# Changing a minibinder against centromere protein X

The target is centromere protein X from Euechinoidea.

Target sequence: MASTSTSSHEDITFKQGTIQRLLQKNFKEEKTKINKDALVLIVELSRIFVNEGACRSAQQAKSEQAMVVEPRHLEKVLPQLLLDF

Starting binder sequence: SRIRDLVKKVFKEKGREDVFEELEKHVNENAEKLRKAGLSESETEVYEAAFYFAGLLLFLQFSSSDGGKMSPENREILKKFLKELAQ

This is the structural model for those sequences.
């Protein structure tokens, strides 16, 4: 089954530095940063979350017989997406 | 989008609009990659919204099953966010 899923070509993801700033808003010193292995996992989890959100949005649009997927479809699936993660 | 605007509002209320600006720069960079990959404008907007929300979760220190790291205050912020979004 070939899907030209947009995620198949390039990983659309967060940079580790951006994640560090997001997670350490009150900061703990640069030296006390998150373990590198944990950062990699968080980056990967974030990428999976975004792709799943986009996928469920497209499914929602299809179930409504909408002509195009739009952010409002993400809004509808977001609560359940959050519960599933 | 509504998601982007509400996310920005949370960062501003926490005094960290600087971090939101960095998040937004990154979202825009990813959006350009998606457009080059052939996604439509509406599809790209959905991904952008998803990125903003994911950034919000990270900012509120969402950590699935990690022993409940999100503070009660931040949990209330997330609840309010979801309620405003559902309206």
């Amino acid at each position: 089954m070939a899907s030209t899923s947009t995620s198949s070509h390039e990983d659309i993801t967060f940079k580790q530095g951006t994640i560090q700033r997001l997670l350490q808003k009150n900061f703990k010193e640069e030296k006390t940063k998150i373990n590198k292995d944990a950062l990699v996992l968080i980056v990967e989890l974030s990428r999976i979350f975004v792709n799943e959100g986009a996928c469920r949005s497209a499914q929602q649009a299809k179930s409504e017989q909408a002509m195009v997927v739009e952010p409002r479809h993400l809004e509808k699936v977001l609560p359940q997406l959050l519960l599933d993660f | 989008s509504r998601i982007r605007d509400l996310v920005k509002k949370v960062f501003k209320e926490k005094g960290r609009e600087d971090v939101f600006e960095e998040l937004e720069k990154h979202v825009n960079e990813n959006a350009e990659k998606l457009r080059k990959a052939g996604l439509s404008e509406s599809e790209t907007e959905v991904y952008e919204a998803a990125f903003y929300f994911a950034g919000l979760l990270l900012f509120l220190q969402f950590s699935s099953s990690d022993g409940g790291k999100m503070s009660p205050e931040n949990r209330e912020i997330l609840k309010k966010f979801l309620k405003e979004l559902a309206q």

All structures and binding effects described here are computed predictions, and none has been measured.

## Variant 1

With phenylalanine in place of Ala50 and histidine in place of Leu82, how does the binder compare with the starting design, our first incumbent?

Result: It is predicted to bind far worse, and the incumbent stays. Ala50, on the binder's third helix, rests against target Val50, while binder Leu82, on the fourth, meets target Leu82. The variant has no reliable pose, so crowding by the new ring is only a possible explanation.

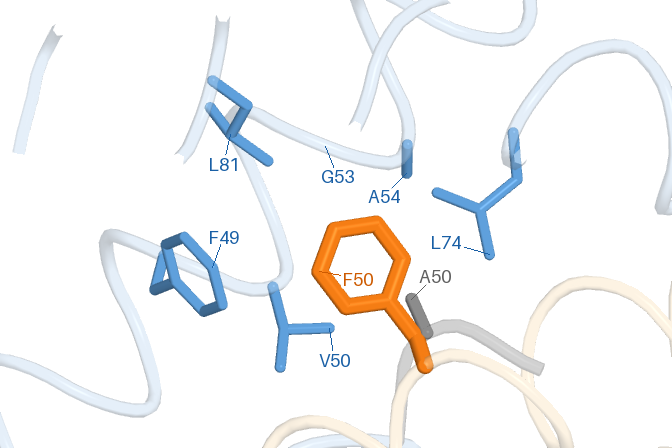
Phenylalanine in place of Ala50 near target Phe49, Val50 and Leu74, with the old side chain gray, the new one orange and target residues blue. Here and below, any dashes link polar atoms that lie close in one sampled model; some don't hold up in repeat predictions, and the text doesn't count them.

## Variant 2

Is the effect on affinity of leucine in place of Ala54, proline in place of Leu57 and phenylalanine in place of Leu58 positive, negative or null?

Result: Strongly negative in the prediction, so none is kept. All three lie on the binder's third helix, and the pose shifts. Leu54 adds target Ser46, but Pro57 loses target Phe49 and Leu82, and Phe58 trades target Phe14, Ile19, Leu22 and Leu23 for Ile42. Proline lacks a backbone hydrogen-bond donor and may also distort the helix.

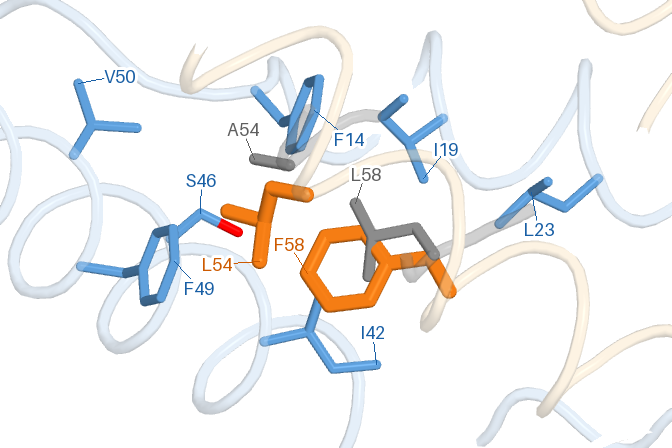
Phenylalanine in place of Leu58 and leucine in place of Ala54, near target Phe14, Ile42 and Phe49.

## Variant 3

Would you call leucine in place of Ile3, glutamine in place of Leu34 and valine in place of Phe51 a gain or a loss for binding?

Result: Seemingly a large predicted loss, and it is dropped. The binder's Leu3 only grazes target Leu74 and Glu75, while Gln34 still meets target Ile12. On the third helix, Val51 keeps target Phe14 and Val50 but no longer reaches Ile12 or Thr13, suggesting that this site needs a larger side chain.

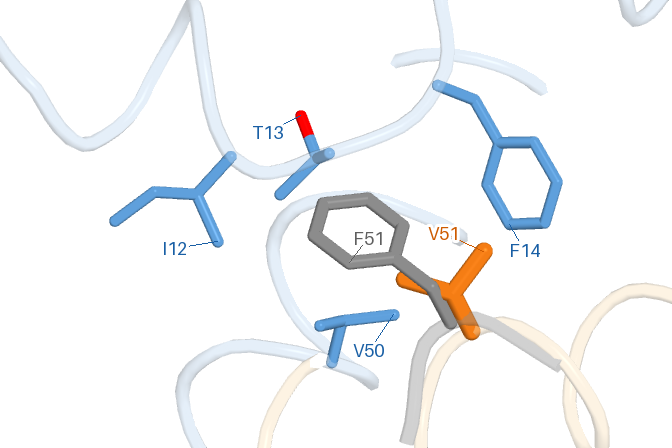
Valine in place of Phe51, beside target Ile12, Thr13, Phe14 and Val50.

## Variant 4

With aspartate in place of His26 and asparagine in place of Lys80, how does the binder compare with the incumbent?

Result: It is predicted to bind far better and becomes the incumbent, carrying both changes forward. His26, on the binder's second helix, hydrogen-bonds to the backbone of target Thr13 and Lys15. Asp26 keeps the Lys15 bond and the packing on target Phe14, and exchanges the Thr13 bond for one to target Thr18. A short carboxylate plausibly suits these donors. Binder position 80 has no lasting target contact either way, which points to Asp26 without isolating it.

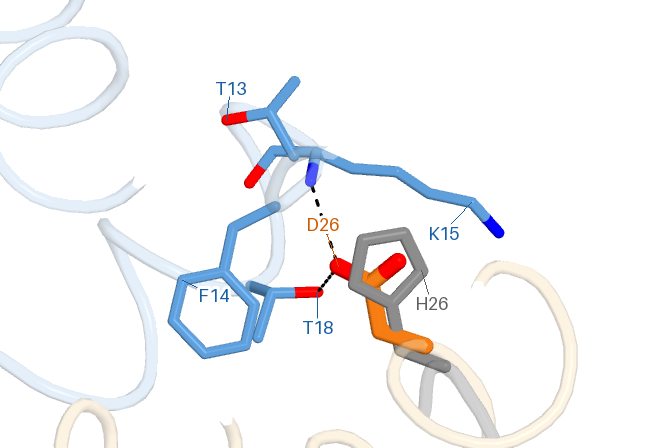
Aspartate in place of His26, beside target Thr13, Phe14, Lys15 and Thr18.

## Variant 5

Do leucine in place of Asp26, aspartate in place of Glu29 and isoleucine in place of Leu57 have a positive, negative or null effect on affinity?

Result: Strongly negative, as modelled; the incumbent stands. The binder's Leu26 has no polar side chain and loses both hydrogen bonds, retaining only packing on target Thr18. The shorter Asp29 loses the salt bridge to target Lys15, and Ile57 leaves target Phe49 and scarcely reaches target Leu82. Any of these could contribute.

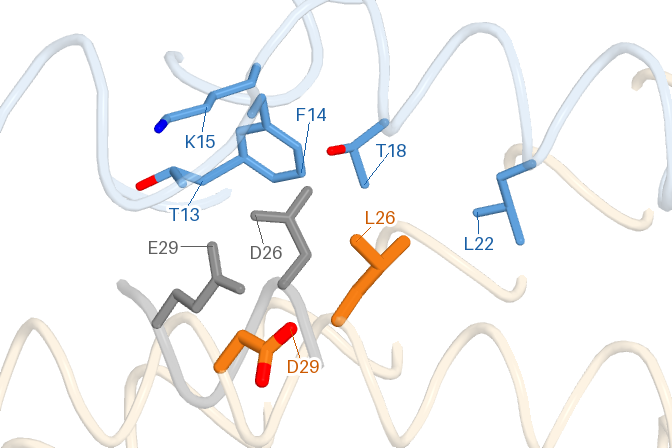
Leucine in place of Asp26 and aspartate in place of Glu29, near target Phe14, Lys15 and Thr18.

## Variant 6

Is the variant with glutamate in place of Lys33, leucine in place of Phe62 and threonine in place of Leu78 a gain or a loss?

Result: Seemingly neither; predicted binding is a wash, and nothing is kept. The binder's Glu33 still lies against target Ile12 but drops a hydrogen bond to the backbone of target Asp11. Leu62 spreads from target Leu23 to its neighbors, while Thr78 largely withdraws from target Leu82. Gains and losses may cancel.

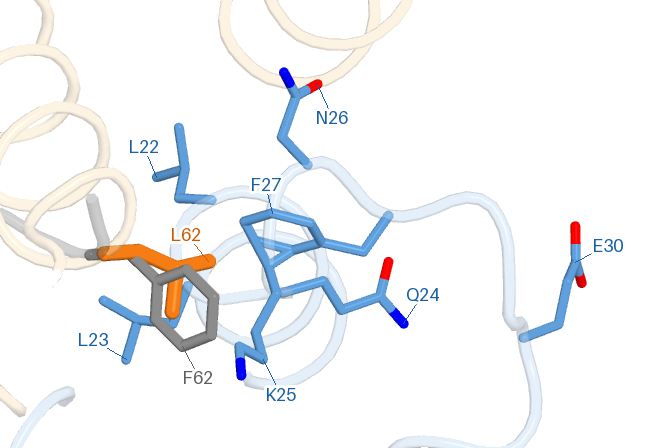
Leucine in place of Phe62, beside target Leu22, Leu23, Gln24, Lys25 and Phe27.

## Variant 7

With lysine in place of Leu57 and valine in place of Leu85, how does binding compare with the incumbent's?

Result: It is predicted to be comparable, and the incumbent remains. The binder's Lys57 preserves the contacts with target Phe49 and Leu82, probably because its long hydrocarbon stem can stand in for leucine. Val85, near the binder's end, still rests on target Glu75.

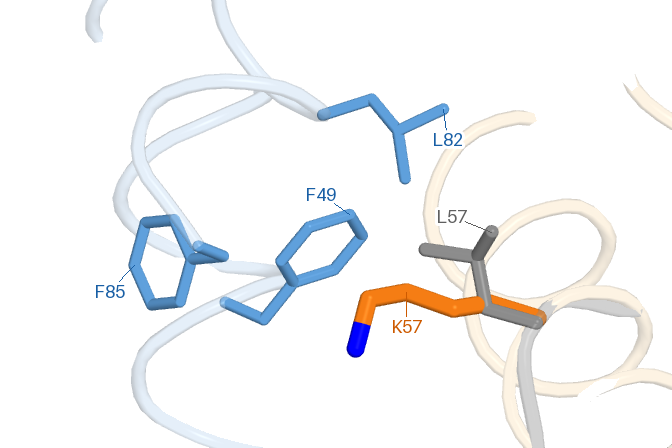
Lysine in place of Leu57, near target Phe49, Leu82 and Phe85.

## Variant 8

Is the effect of tryptophan in place of Asp18, glutamine in place of Asp26 and isoleucine in place of Val27 positive, negative or null?

Result: Strongly negative for predicted affinity, so the variant is discarded. No dependable pose emerges to show what these second-helix residues do. Tryptophan cannot form binder Asp18's salt bridge to target Arg21, and glutamine, longer and uncharged, may fit poorly where Asp26 bonds to target Lys15 and Thr18.

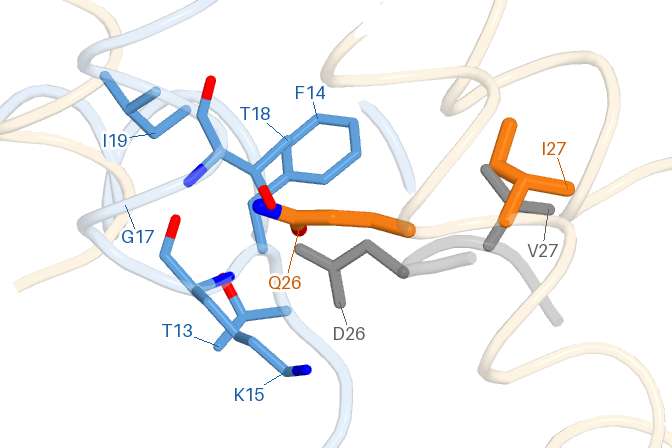
Glutamine in place of Asp26 and isoleucine in place of Val27, laid onto the incumbent's pose near target Phe14, Lys15 and Thr18.

## Variant 9

In your view, are leucine in place of Val19 and leucine in place of Gln61 together a gain or a loss?

Result: Seemingly neither, by prediction, and the incumbent holds. On the binder's second helix, Leu19 keeps target Arg21 and swaps target Leu22 for Lys25, apparently an even trade. Binder position 61 has no persistent target contact before or after.

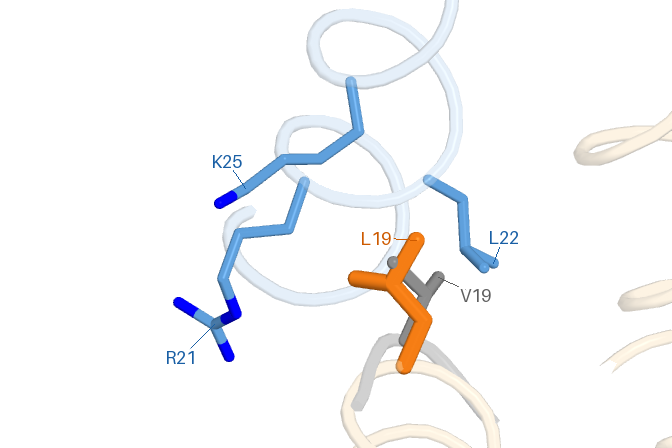
Leucine in place of Val19, beside target Arg21, Leu22 and Lys25.

## Variant 10

With glutamate in place of Asp18 and methionine in place of Phe59, how does the binder compare with the incumbent?

Result: It is expected to bind comparably and is not adopted. The binder's Glu18 keeps its charge but loses the salt bridge to target Arg21, suggesting that this pair matters little. Met59, like the phenylalanine, only brushes target Leu22.

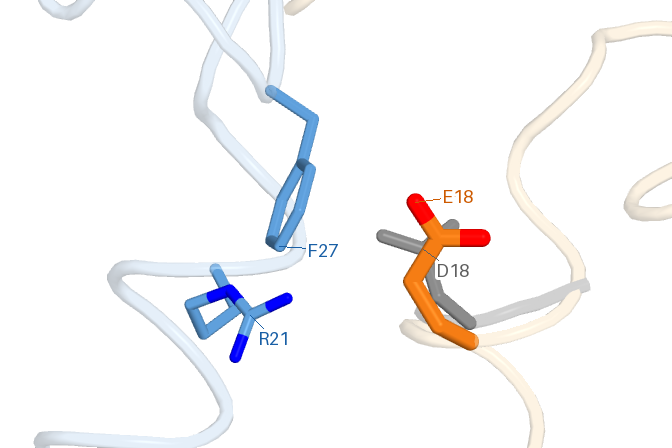
Glutamate in place of Asp18, with target Arg21 and Phe27.

## Variant 11

Do leucine in place of Ile3 and proline in place of Ala49 have a positive, negative or null effect on affinity?

Result: The computed effect is strongly negative, and both are dropped. The binder's Leu3 again loosens the first helix's contact with target Leu74 and Glu75. Pro49 gains packing on target Leu74, but nearby binder Ser42 and Glu45 lose their contacts with target Val69 and Pro71, as might follow if proline disturbs the third helix.

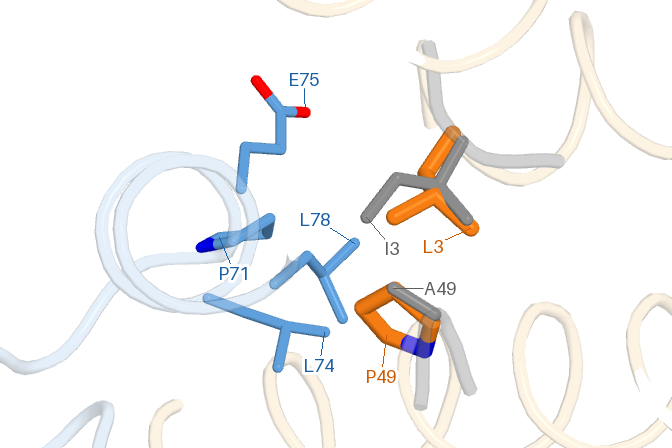
Leucine in place of Ile3 and proline in place of Ala49, near target Pro71, Leu74 and Glu75.

## Variant 12

Would you judge glycine in place of Ser1 and alanine in place of Val46 a gain or a loss?

Result: Seemingly a large loss in predicted binding; the incumbent stays. Val46, on the binder's third helix, fits against target Val69, Glu70 and Pro71, which alanine hardly reaches. The missing methyl groups are a likely cause, although binder Gly1 also gives up a contact with target Pro71.

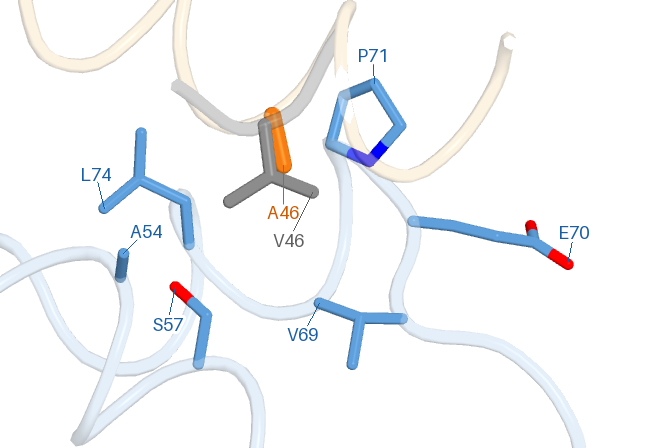
Alanine in place of Val46, near target Val69, Glu70, Pro71 and Leu74.

## Variant 13

With glycine in place of Ser42, histidine in place of Phe51 and glycine in place of Ala54, how does the binder compare with the incumbent?

Result: It is predicted to bind far worse and is set aside. The binder's Gly42 loses the hydrogen bond to the backbone of target Val69. His51, smaller and more polar, retains only target Phe14, and Gly54 recedes from target Phe14 and Phe49. Two glycines may also make the third helix less stable.

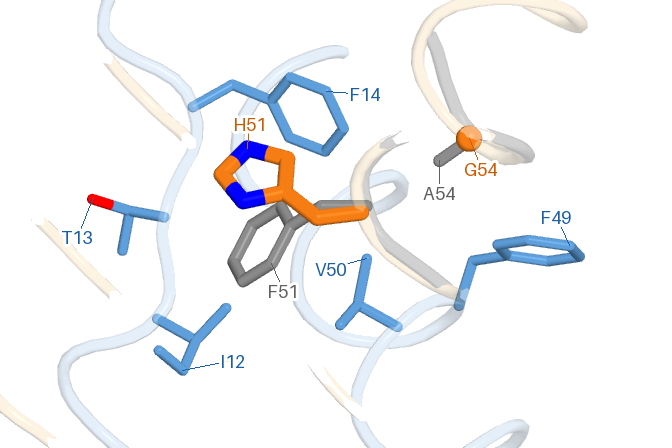
Histidine in place of Phe51 and glycine in place of Ala54, near target Phe14, Phe49 and Val50.

## Variant 14

Is the effect of glycine in place of Ala50, asparagine in place of Phe62 and phenylalanine in place of Leu82 positive, negative or null?

Result: About null for predicted affinity, leaving the incumbent unchanged. The binder's Gly50 eases away from target Val50, and Asn62 leaves target Leu23. On the fourth helix, Phe82 now packs against target Leu78, Pro79 and Leu82, which may compensate.

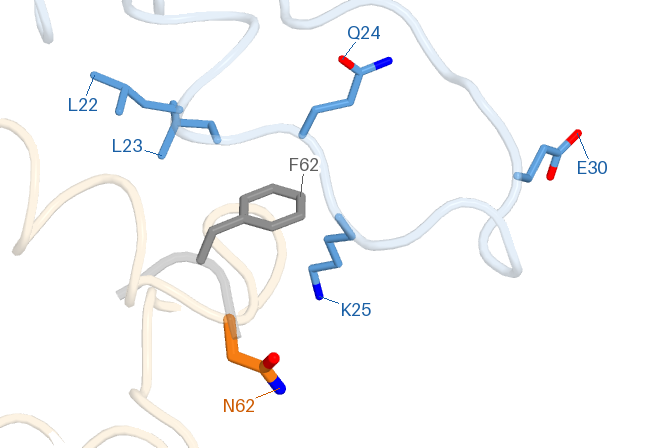
Asparagine in place of Phe62, near target Leu22, Leu23 and Lys25.

## Variant 15

Are phenylalanine in place of Ile3, isoleucine in place of Ala49 and phenylalanine in place of Ser63 together a gain or a loss?

Result: Seemingly a wash in the prediction, so none is retained. The binder's Phe3 moves from target Leu74 and Glu75 to Leu78, Ile49 settles on target Pro71 and Leu74, and Phe63 reaches target Leu45, Phe49 and Phe85. Binder Arg2 loses its salt bridge to target Glu75, perhaps offsetting the added hydrophobic contact.

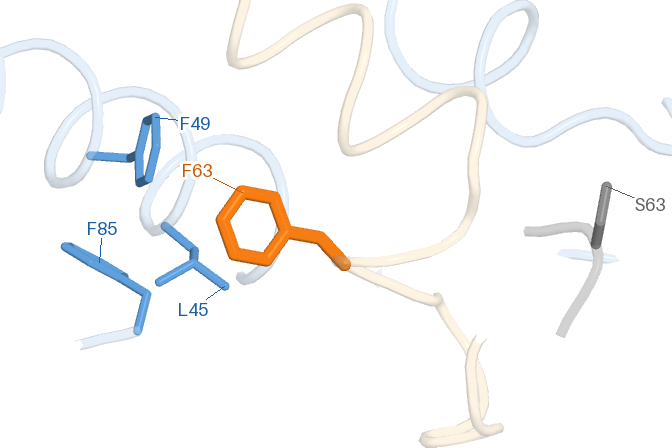
Phenylalanine in place of Ser63 near target Leu45, Phe49 and Phe85, with the old binder laid onto the new pose.

## Variant 16

With isoleucine in place of Val27, glutamate in place of Lys33 and serine in place of Ala49, how does the binder compare with the incumbent?

Result: It is predicted to bind better and becomes the incumbent. The binder's Ile27 packs against target Phe14, which valine only skims. Glu33 keeps target Ile12 but loses the backbone bond to target Asp11, and Ser49 remains marginal. Binder Asp26 and Glu22 gain salt bridges to target Lys15 and Lys25, respectively. Fuller packing and better charge pairing may both help, but Ile27 and Glu33 each also appear in variants that bring no gain, so neither earns sole credit.

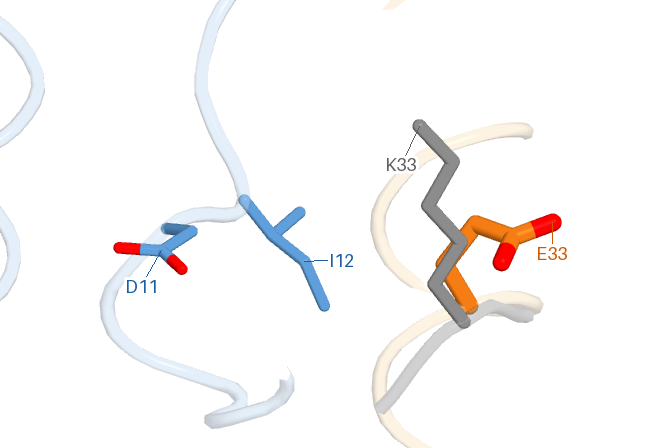
Glutamate in place of Lys33, beside target Asp11 and Ile12.

## What this target wants from a binder

Variant 16 is the best design overall, with a confidently modelled interface and far better predicted binding than the start. It carries Asp26, Ile27, Glu33, Ser49 and Asn80.

Final binder sequence: SRIRDLVKKVFKEKGREDVFEELEKDINENAEELRKAGLSESETEVYESAFYFAGLLLFLQFSSSDGGKMSPENREILKNFLKELAQ

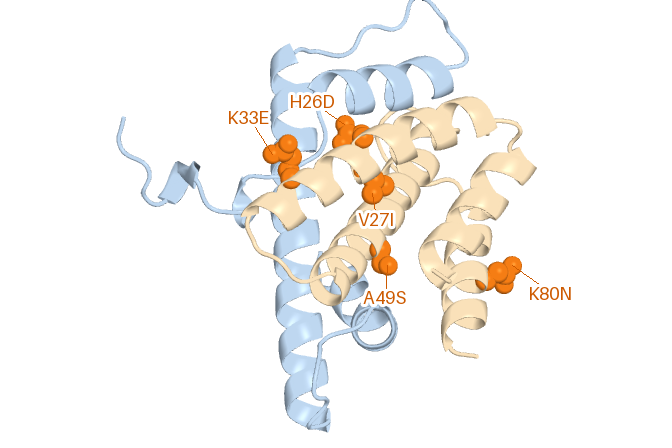
The final complex, with the target pale blue, the binder pale orange and the side chains that differ from the start as orange spheres.

On the binder's second helix, the predictions favor a short hydrogen-bond acceptor, aspartate, at position 26, facing target Lys15 and Thr18. The best design surrounds it with Glu29, which also pairs with target Lys15, and Ile27, against target Phe14.

On the third helix, they favor hydrophobic side chains of the right size: valine at 46 against target Val69 to Pro71, phenylalanine at 51 against target Phe14 and Val50, a small residue at 50, alanine at 54, and leucine or lysine at 57 to reach target Phe49 and Leu82. Binder positions 19, 59, 61 and 62 appear more tolerant.

The predictions argue against proline within the third helix, smaller residues at binder positions 46 and 51, leucine at 3, and leucine or glutamine at 26. Each of these is tested alongside other changes, so its individual cost remains an inference.